Student: Which part of the target does this binder cover? I have two sequences in front of me.
Target, a DUF374 domain-containing protein from an Anaerolineales bacterium: MRVIDRIKGLILAFYARIIQRTAPLTIEGWEHVSKAFAADNPILFTVWHGQQHLLFALAETYLDTSKFVLIVVGDHRQQVLESFAASIGVSTIPISMDDNSFAGARSLIELINELRKGRYSLIAPDGPDGPPRIPKRGTAFIANRAQALVIPLAAYSPFAYRLRRWDRYSLPLPFARIYCSVRPPFLVSRDADLDLLLEQITGEINIANERAEAMSKRRK
Starting design, a 64-residue minibinder: SDPKAKKEAKKYLKKLREGKLKTDNDILAAGVVIYMSENKKLIKQAKQWFKDNGYEKLWKDLFD

In silico complex, binder last:
Amino acid sequence: MRVIDRIKGLILAFYARIIQRTAPLTIEGWEHVSKAFAADNPILFTVWHGQQHLLFALAETYLDTSKFVLIVVGDHRQQVLESFAASIGVSTIPISMDDNSFAGARSLIELINELRKGRYSLIAPDGPDGPPRIPKRGTAFIANRAQALVIPLAAYSPFAYRLRRWDRYSLPLPFARIYCSVRPPFLVSRDADLDLLLEQITGEINIANERAEAMSKRRK
Amino acid sequence: SDPKAKKEAKKYLKKLREGKLKTDNDILAAGVVIYMSENKKLIKQAKQWFKDNGYEKLWKDLFD
């Protein structure tokens, strides 16, 4: 690991600690998370790609991050993300997420195996490269083959700093409230139709987004 | 459905048949590439190869 990438990851973790202390959280559906943690199933959180960092910034405060394994996209930022994840107690699998690529297939299998061991994960169905909010089939395949308890959710911060990216990747700011909506968990059976499952996951993430944004408008 | 996906599936079915994939993870990964192509003929051929070569349990575990 390059020293500069390790340092960048540590800076991100320090920033996350600042956000945890200063950014209020308004959350709907927390009971769905706590209920899911009492279950014996592997857990797969699903969220649109651009909202992931709002969740990562809060993860240490609200979750047992040692149970999590996350896929990180293999590019020049991979080592930064690995350093950040390690600093907040999260394990990583480096991957290029292409449903029809051999490298992507190997990482899909690795994640399914980790979930089957009882680990938890989070996947953005529109990642790694979009288009935004257009899901890729790999998410449904992972959820189905791991027989995961799926928890669709959204995170929204009206005052987040949004990067100039395909996903408008949202970075939290100190003191800027984060709104989170968690949908009722659902269990994925072995016999699930993958296209219908993907449609269900996508619809629930979109409902979560509508609710999170609505919460922000009510508080003003 | 995707011509690129079909081309990759044919490539990895050929590699399976030629014995060029050595580890269980590589064999399974080839299976995933073929399965996700949604090409019924190639999927059937891959399933048969797994059965004939002692990997039927792996196929059932991941794809059935």

Tutor: It covers a patch built mostly from target helices. The middle is greasy: Phe102, Ala105, Ile109, Ile112 and Phe141. Around it sit positive charges: Arg106, Arg116, Arg137, Arg145 and Arg190. The binder meets the greasy part mainly with helix 2, through Leu28, Ala29, Val32, Tyr35 and Met36, and with Leu62 and Phe63 on helix 4. Its acids face the arginines: Asp26 pairs with Arg106, Glu38 with Arg137 and Asp61 with Arg116. Keep in mind that the structures are models, and the effect of every replacement is inferred from a prediction model's score for the interface, not measured at the bench.

Student: The first step makes three replacements: tyrosine in place of Leu28 on helix 2, valine in place of Leu62 on helix 4, and glutamate in place of Asp64 in the end loop. Would this variant outcompete the baseline for the target?

Tutor: Plausibly not; it is predicted to lose by a wide margin, so the starting design stays the baseline. Leu28 sits against Ile109. Leu62 covers Ile109, Ile112, Phe141 and Arg145, and its backbone hydrogen-bonds to Arg145. Asp64 uses its backbone to reach Arg145 and Arg190. With the replacements, the model no longer places any of the three with confidence. The shorter valine probably fills the greasy patch less well, but the three changes can't be separated.

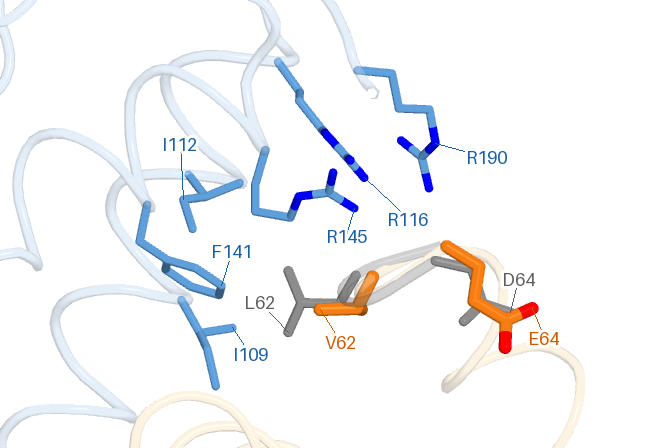
Close-up of valine in place of Leu62 and glutamate in place of Asp64, old side chains gray, new ones orange, and target residues including Ile109, Phe141, Arg145 and Arg190 in blue. These views use one predicted model apiece and draw its polar contacts as dashes; the text follows the consensus of the predictions, so the two can differ.

Student: Next come threonine in place of Val32 and threonine in place of Ser37, both on helix 2, with glutamine in place of Asp61 on helix 4. Is this deleterious to binding?

Tutor: Yes, predicted deleterious, and the baseline is unchanged. Val32 touches Ala105, Ile109 and Phe141; threonine keeps the first and last but loses Ile109. Residue 37 has no lasting contact with the target before or after. Asp61 has a salt bridge with Arg116 and backbone hydrogen bonds to Arg116 and Arg190; glutamine keeps only the backbone bond to Arg116. A likely reason is that polarity enters a greasy spot while a negative charge leaves an arginine, though the step doesn't say which matters more.

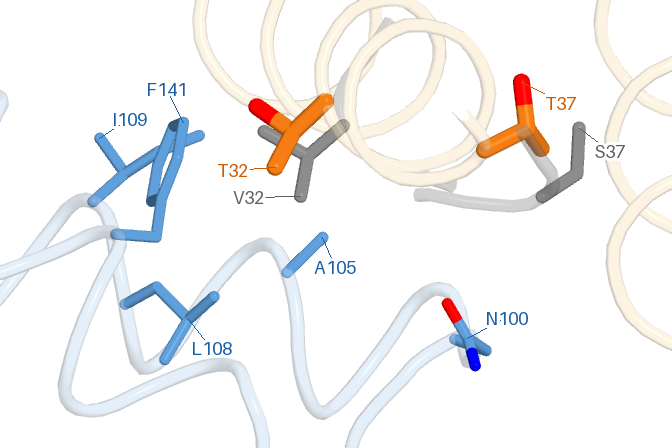
Close-up of threonine in place of Val32 and threonine in place of Ser37, with target residues Ala105, Ile109 and Phe141 among those drawn.

Student: Now a single replacement on helix 4: glutamine in place of Lys60. Would it leave the binder binding any differently from the baseline?

Tutor: Essentially no differently, by the prediction, and it isn't carried forward. Lys60 only grazes Arg190. With glutamine there, the backbone at position 60 hydrogen-bonds to Arg190, and Val33 comes to rest against Ser101. Those look like gains, yet the score hardly moves, and the contacts don't explain why.

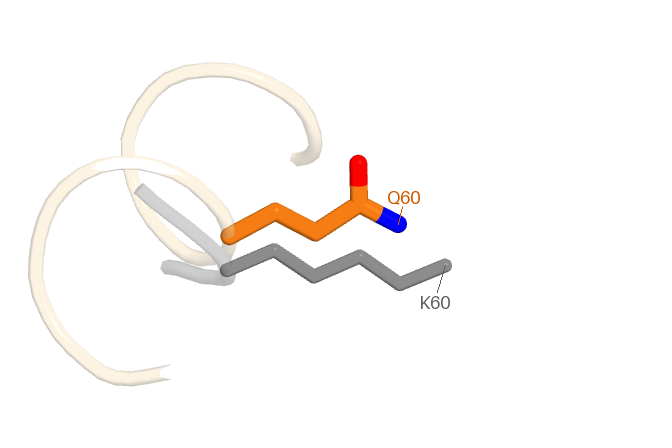
Close-up of glutamine in place of Lys60, with no target residue close enough to be drawn.

Student: Back to helix 2, with phenylalanine in place of Met36. Verdict?

Tutor: Beneficial, by the prediction, and this variant becomes the baseline. Met36 lies against Arg137 and Phe141 and has a backbone hydrogen bond to Arg137. Phe36 instead meets Leu108, Gly138 and Phe141. There is a cost elsewhere: Asp61 loses its backbone bond to Arg116, and Leu62 its contact with Phe141. The gain probably comes from a bulky aromatic ring suiting this greasy neighborhood.

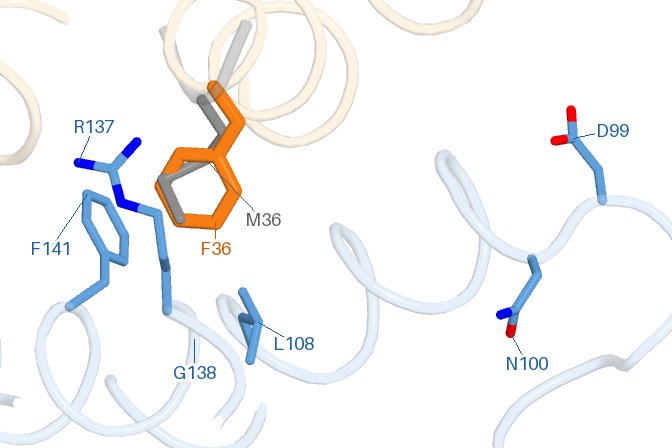
Close-up of phenylalanine in place of Met36, with target residues Leu108, Arg137, Gly138 and Phe141 among those drawn.

Student: On that new baseline, three replacements together: serine in place of Glu8 on helix 1, leucine in place of Tyr35 on helix 2, and tryptophan in place of Glu38 in the loop after it. Is this a stronger or weaker binder?

Tutor: Much weaker, as predicted, so the baseline with Phe36 stays. Position 8 keeps its hydrogen bond to Ser101. Tyr35 touches Phe141 and hydrogen-bonds to Arg145; leucine keeps the first and loses the second. Glu38 both touches Arg137 and forms a salt bridge with it; tryptophan keeps only the touch. Losing polar partners for two arginines may well explain much of the drop, but the blame can't be divided.

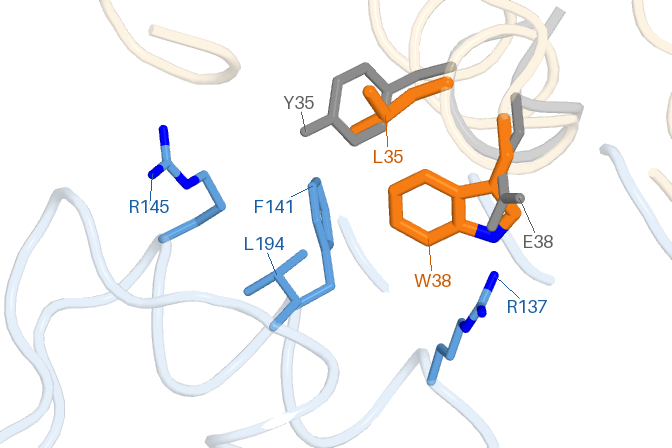
Close-up of leucine in place of Tyr35 and tryptophan in place of Glu38, with target residues Arg137, Phe141, Arg145 and Leu194.

Student: One small change, in the middle of helix 2: threonine in place of Ala29. Is the variant worse at binding than the baseline?

Tutor: Yes, predicted to be far worse, and the baseline holds. Ala29 nestles against Phe102, Ala105 and Arg106. Once threonine is there, the model has no reliable placement for it. Since this is the only replacement, the loss belongs to it; presumably there is little room for a larger, more polar side chain.

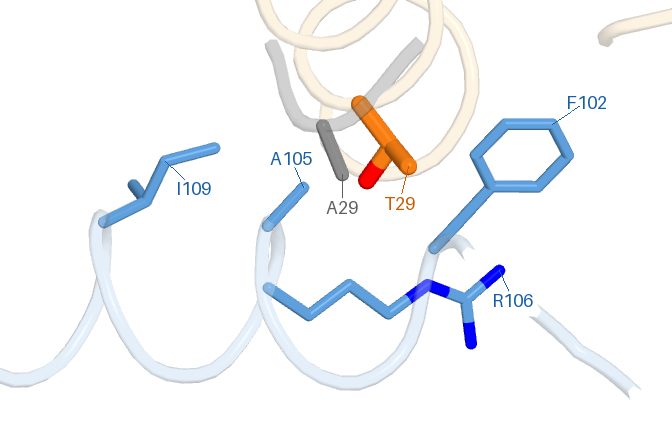
Close-up of threonine in place of Ala29, with target residues Phe102, Ala105, Arg106 and Ile109.

Student: Then tryptophan in place of Thr23 in a loop, isoleucine in place of Leu28 on helix 2, and methionine in place of Phe36, which undoes the earlier replacement. Would this outcompete the baseline?

Tutor: Plausibly not; a large loss is predicted, and Phe36 remains in the baseline. Thr23 has no lasting target contact, Leu28 sits against Ile109, and Phe36 meets Leu108, Gly138 and Phe141. None of the three new side chains is placed confidently. Methionine at 36 is unlikely to account for all of it, because the starting design carries it and has a well-placed interface. The contacts don't settle how the rest divides.

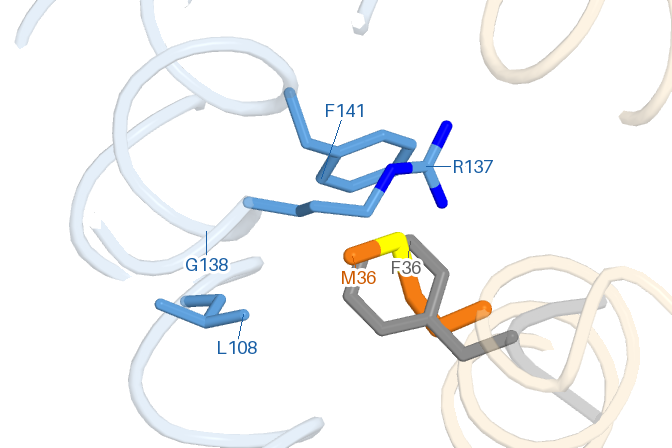
Close-up of methionine in place of Phe36, with target residues Leu108, Arg137, Gly138 and Phe141.

Student: Tyr35 comes up again, this time alone, with arginine in its place. Is that deleterious?

Tutor: Yes, predicted deleterious, and the baseline is kept. Tyr35 loses both its contact with Phe141 and its hydrogen bond to Arg145, and arginine finds no lasting partner. Phe36 also lets go of Gly138. Asp26 gains a contact with Arg106 and Asp61 a backbone bond to Arg145, but these don't make up for it. The likely reason is charge: a positive side chain is a poor match for a site that already holds Arg145.

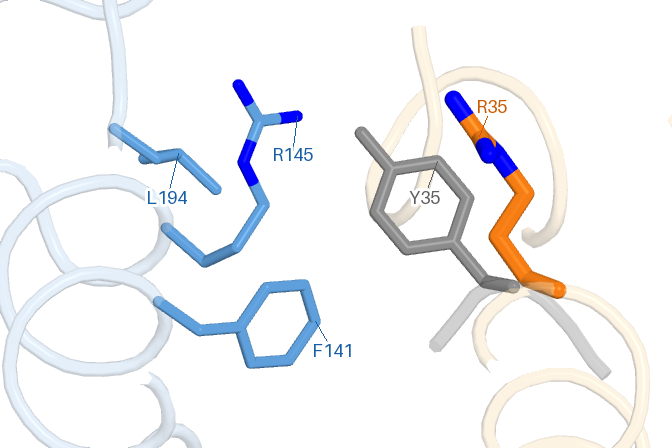
Close-up of arginine in place of Tyr35, with target residues Phe141, Arg145 and Leu194.

Student: What about methionine in place of Leu21, in the loop before helix 2? Would the binder bind any differently?

Tutor: Essentially no differently, as modelled, so the baseline stands. Leu21 rests against Phe102, and so does methionine. Both are flexible, nonpolar side chains of similar size, which probably makes them interchangeable here.

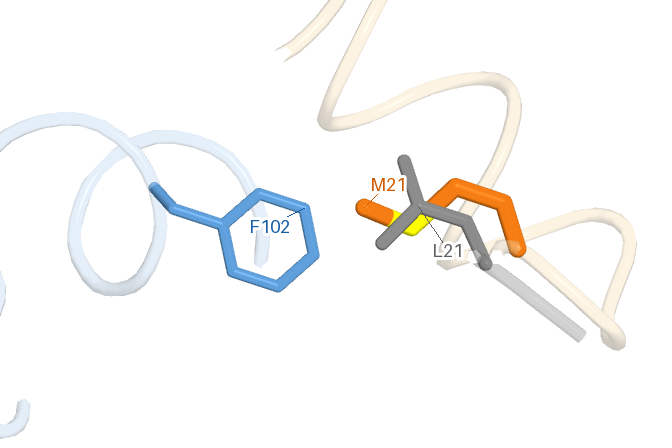
Close-up of methionine in place of Leu21, with target residue Phe102.

Student: On helix 4, leucine in place of Phe63. Verdict?

Tutor: Beneficial, by the prediction, and it joins Phe36 in the new baseline. Both Phe63 and Leu63 touch Phe141. What changes is next door: Leu62 gains contacts with Ile112 and Phe141. Perhaps the smaller side chain, still greasy, leaves its neighbor freer to cover the patch.

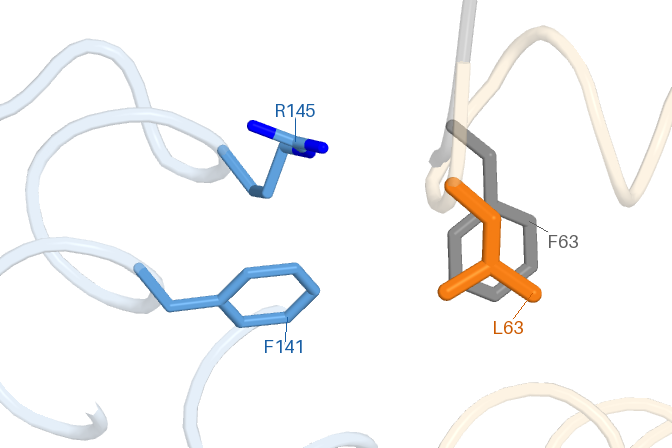
Close-up of leucine in place of Phe63, with target residues Phe141 and Arg145.

Student: From there, leucine in place of Phe36, glutamine in place of Leu62 and isoleucine in place of Leu63. Stronger or weaker than the baseline?

Tutor: Much weaker, as predicted, and nothing is carried forward. Phe36 touches Leu108, Arg137 and Phe141 and has a backbone bond to Arg137; leucine keeps only Phe141. Leu62 covers Ile109, Ile112, Phe141 and Arg145, with a backbone bond to Arg145, whereas glutamine makes only glancing contacts. Ile63 gives up Phe141 for a backbone bond to Arg145. Elsewhere, Val32 gains Phe141, while Ala29 loses Ala105 and Asp61 its salt bridge with Arg116. A polar side chain in the greasy patch is a plausible culprit, but the step doesn't isolate it.

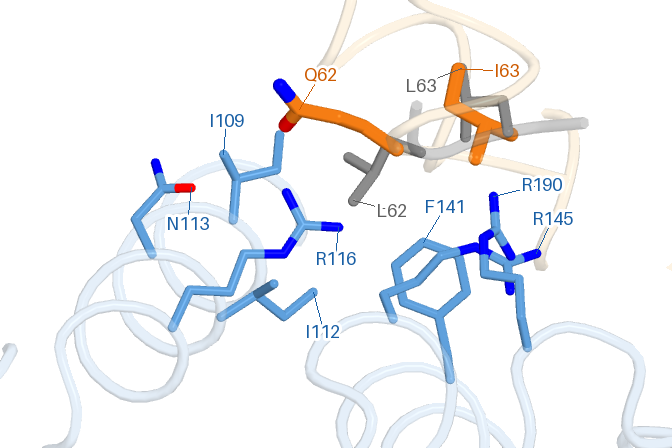
Close-up of glutamine in place of Leu62 and isoleucine in place of Leu63, with target residues Ile109, Ile112, Phe141 and Arg145 among those drawn.

Student: A gentle-looking one on helix 4: glutamate in place of Asp61. Is the variant worse than the baseline?

Tutor: Yes, it is predicted to be worse, and Asp61 stays. The backbone bonds to Arg116 and Arg190 survive, but the salt bridge with Arg116 is gone. The charge is the same, so the longer side chain is probably what fits less well.

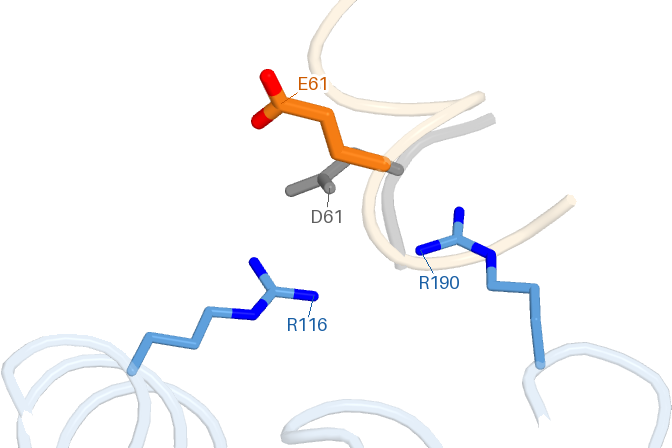
Close-up of glutamate in place of Asp61, with target residues Arg116 and Arg190.

Student: Now phenylalanine in place of Lys4 and threonine in place of Ala5, both in the opening loop, plus methionine in place of Phe36. Would this outcompete the baseline?

Tutor: Plausibly yes; it is predicted to bind better, and all three replacements enter the baseline. Lys4 has no lasting contact, while Phe4 reaches Ser101 and Leu108. Residue 5 touches nothing steadily either way. Met36 keeps Arg137 and Phe141 but gives up Leu108 and the backbone bond. Pro3 gains Ser101 and Val32 gains Phe141. Against that, Ala29 loses Ala105, Val33 loses Phe102, Asp61 loses its salt bridge, and Glu38 now lies near the target's Asp195, a like charge. The new aromatic contact at position 4 may be what helps, but the credit is shared.

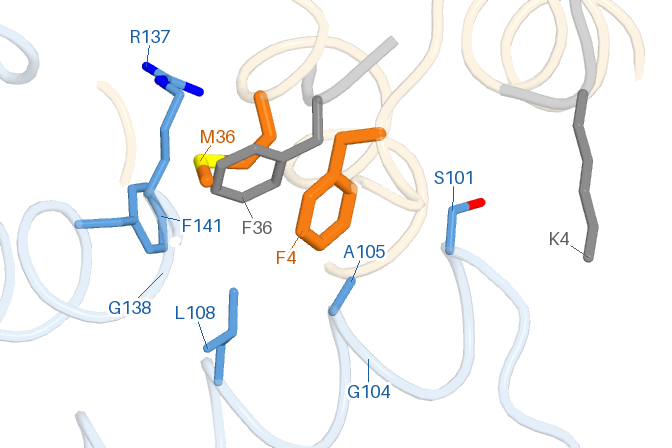
Close-up of methionine in place of Phe36 and phenylalanine in place of Lys4, with target residues Ser101, Leu108, Arg137 and Phe141 among those drawn.

Student: Next, glycine in place of Glu38. Is it deleterious?

Tutor: No, predicted neutral, and Glu38 stays in the baseline. Glutamate touches Arg137 and pairs with its charge, but sits close to Asp195. Glycine has no side chain and only grazes Arg137. Perhaps the attraction and the repulsion roughly cancel, so losing both costs little.

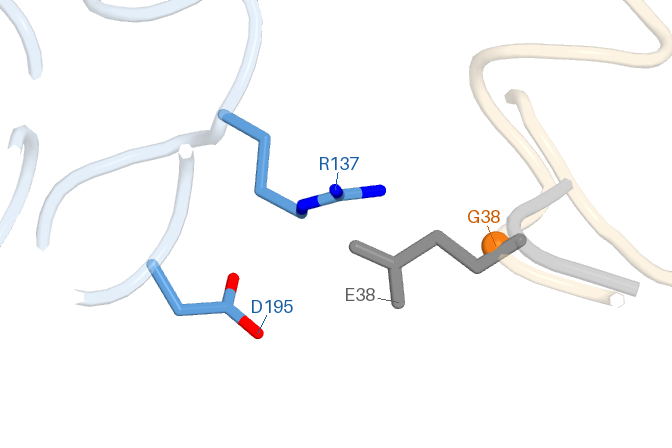
Close-up of glycine in place of Glu38, with target residues Arg137 and Asp195.

Student: And glutamine in place of Glu38? Would the binder bind any differently?

Tutor: Essentially no differently, by the prediction, so the baseline is kept. Glutamine still touches Arg137 and hydrogen-bonds to it, without the salt bridge or the like charge near Asp195. That fits the same idea of a charge whose benefit and cost nearly balance.

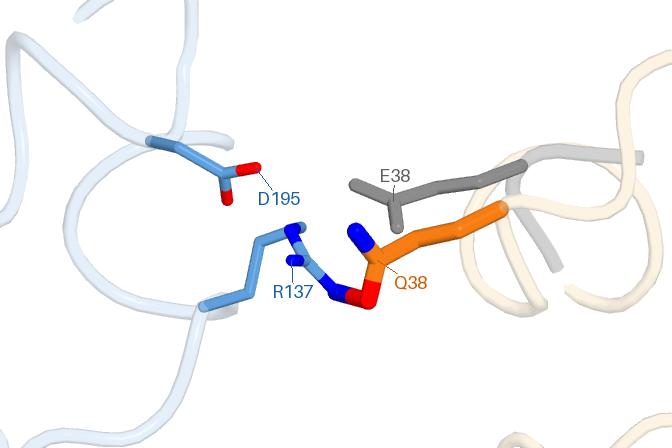
Close-up of glutamine in place of Glu38, with target residues Arg137 and Asp195.

Student: So which design ends up best?

Tutor: The one with Phe4, Thr5 and Leu63, and with Met36 as at the start. It is predicted to be far better than the starting design, with a confidently modelled interface.
Best design: SDPFTKKEAKKYLKKLREGKLKTDNDILAAGVVIYMSENKKLIKQAKQWFKDNGYEKLWKDLLD

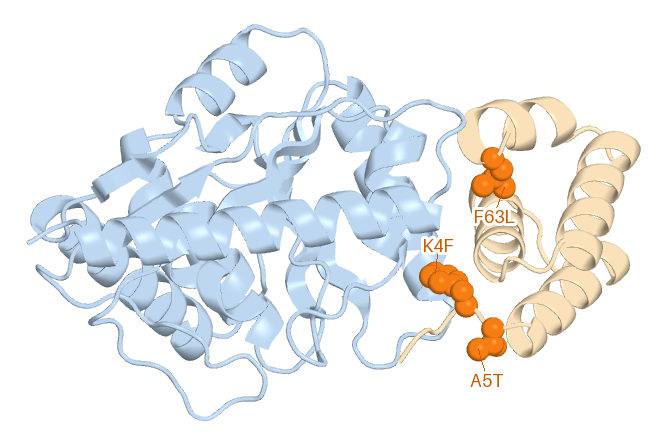
The whole final complex, target pale blue and binder pale orange, with the side chains that differ from the start as orange spheres.

Student: What does this target want from a binder, then?

Tutor: The predictions favor a greasy face on helix 2 and helix 4, set against Phe102, Ile109, Ile112 and Phe141. Position 29 should stay a small alanine; threonine alone is very costly. Position 35 favors tyrosine, and arginine alone is worse. Position 36 wants a large nonpolar side chain: phenylalanine beats methionine when tested alone, yet methionine returns in a better-scoring group, so the choice depends on its surroundings. At 63, leucine is favored over phenylalanine. Leucines at 28 and 62 and valine at 32 look worth keeping, though their replacements were only tried in groups.

Near the arginines, aspartate at 61 is favored over glutamate, even though its salt bridge is absent from the final model. Position 38 is forgiving: glutamate, glutamine and glycine score alike, while tryptophan appears only in a group that does much worse. Leucine or methionine serves at 21, and lysine or glutamine at 60. An aromatic at 4 looks promising, with its credit still shared. What the predictions advise against is added bulk at 29 and positive charge at 35, and, less certainly, polar side chains in the greasy center.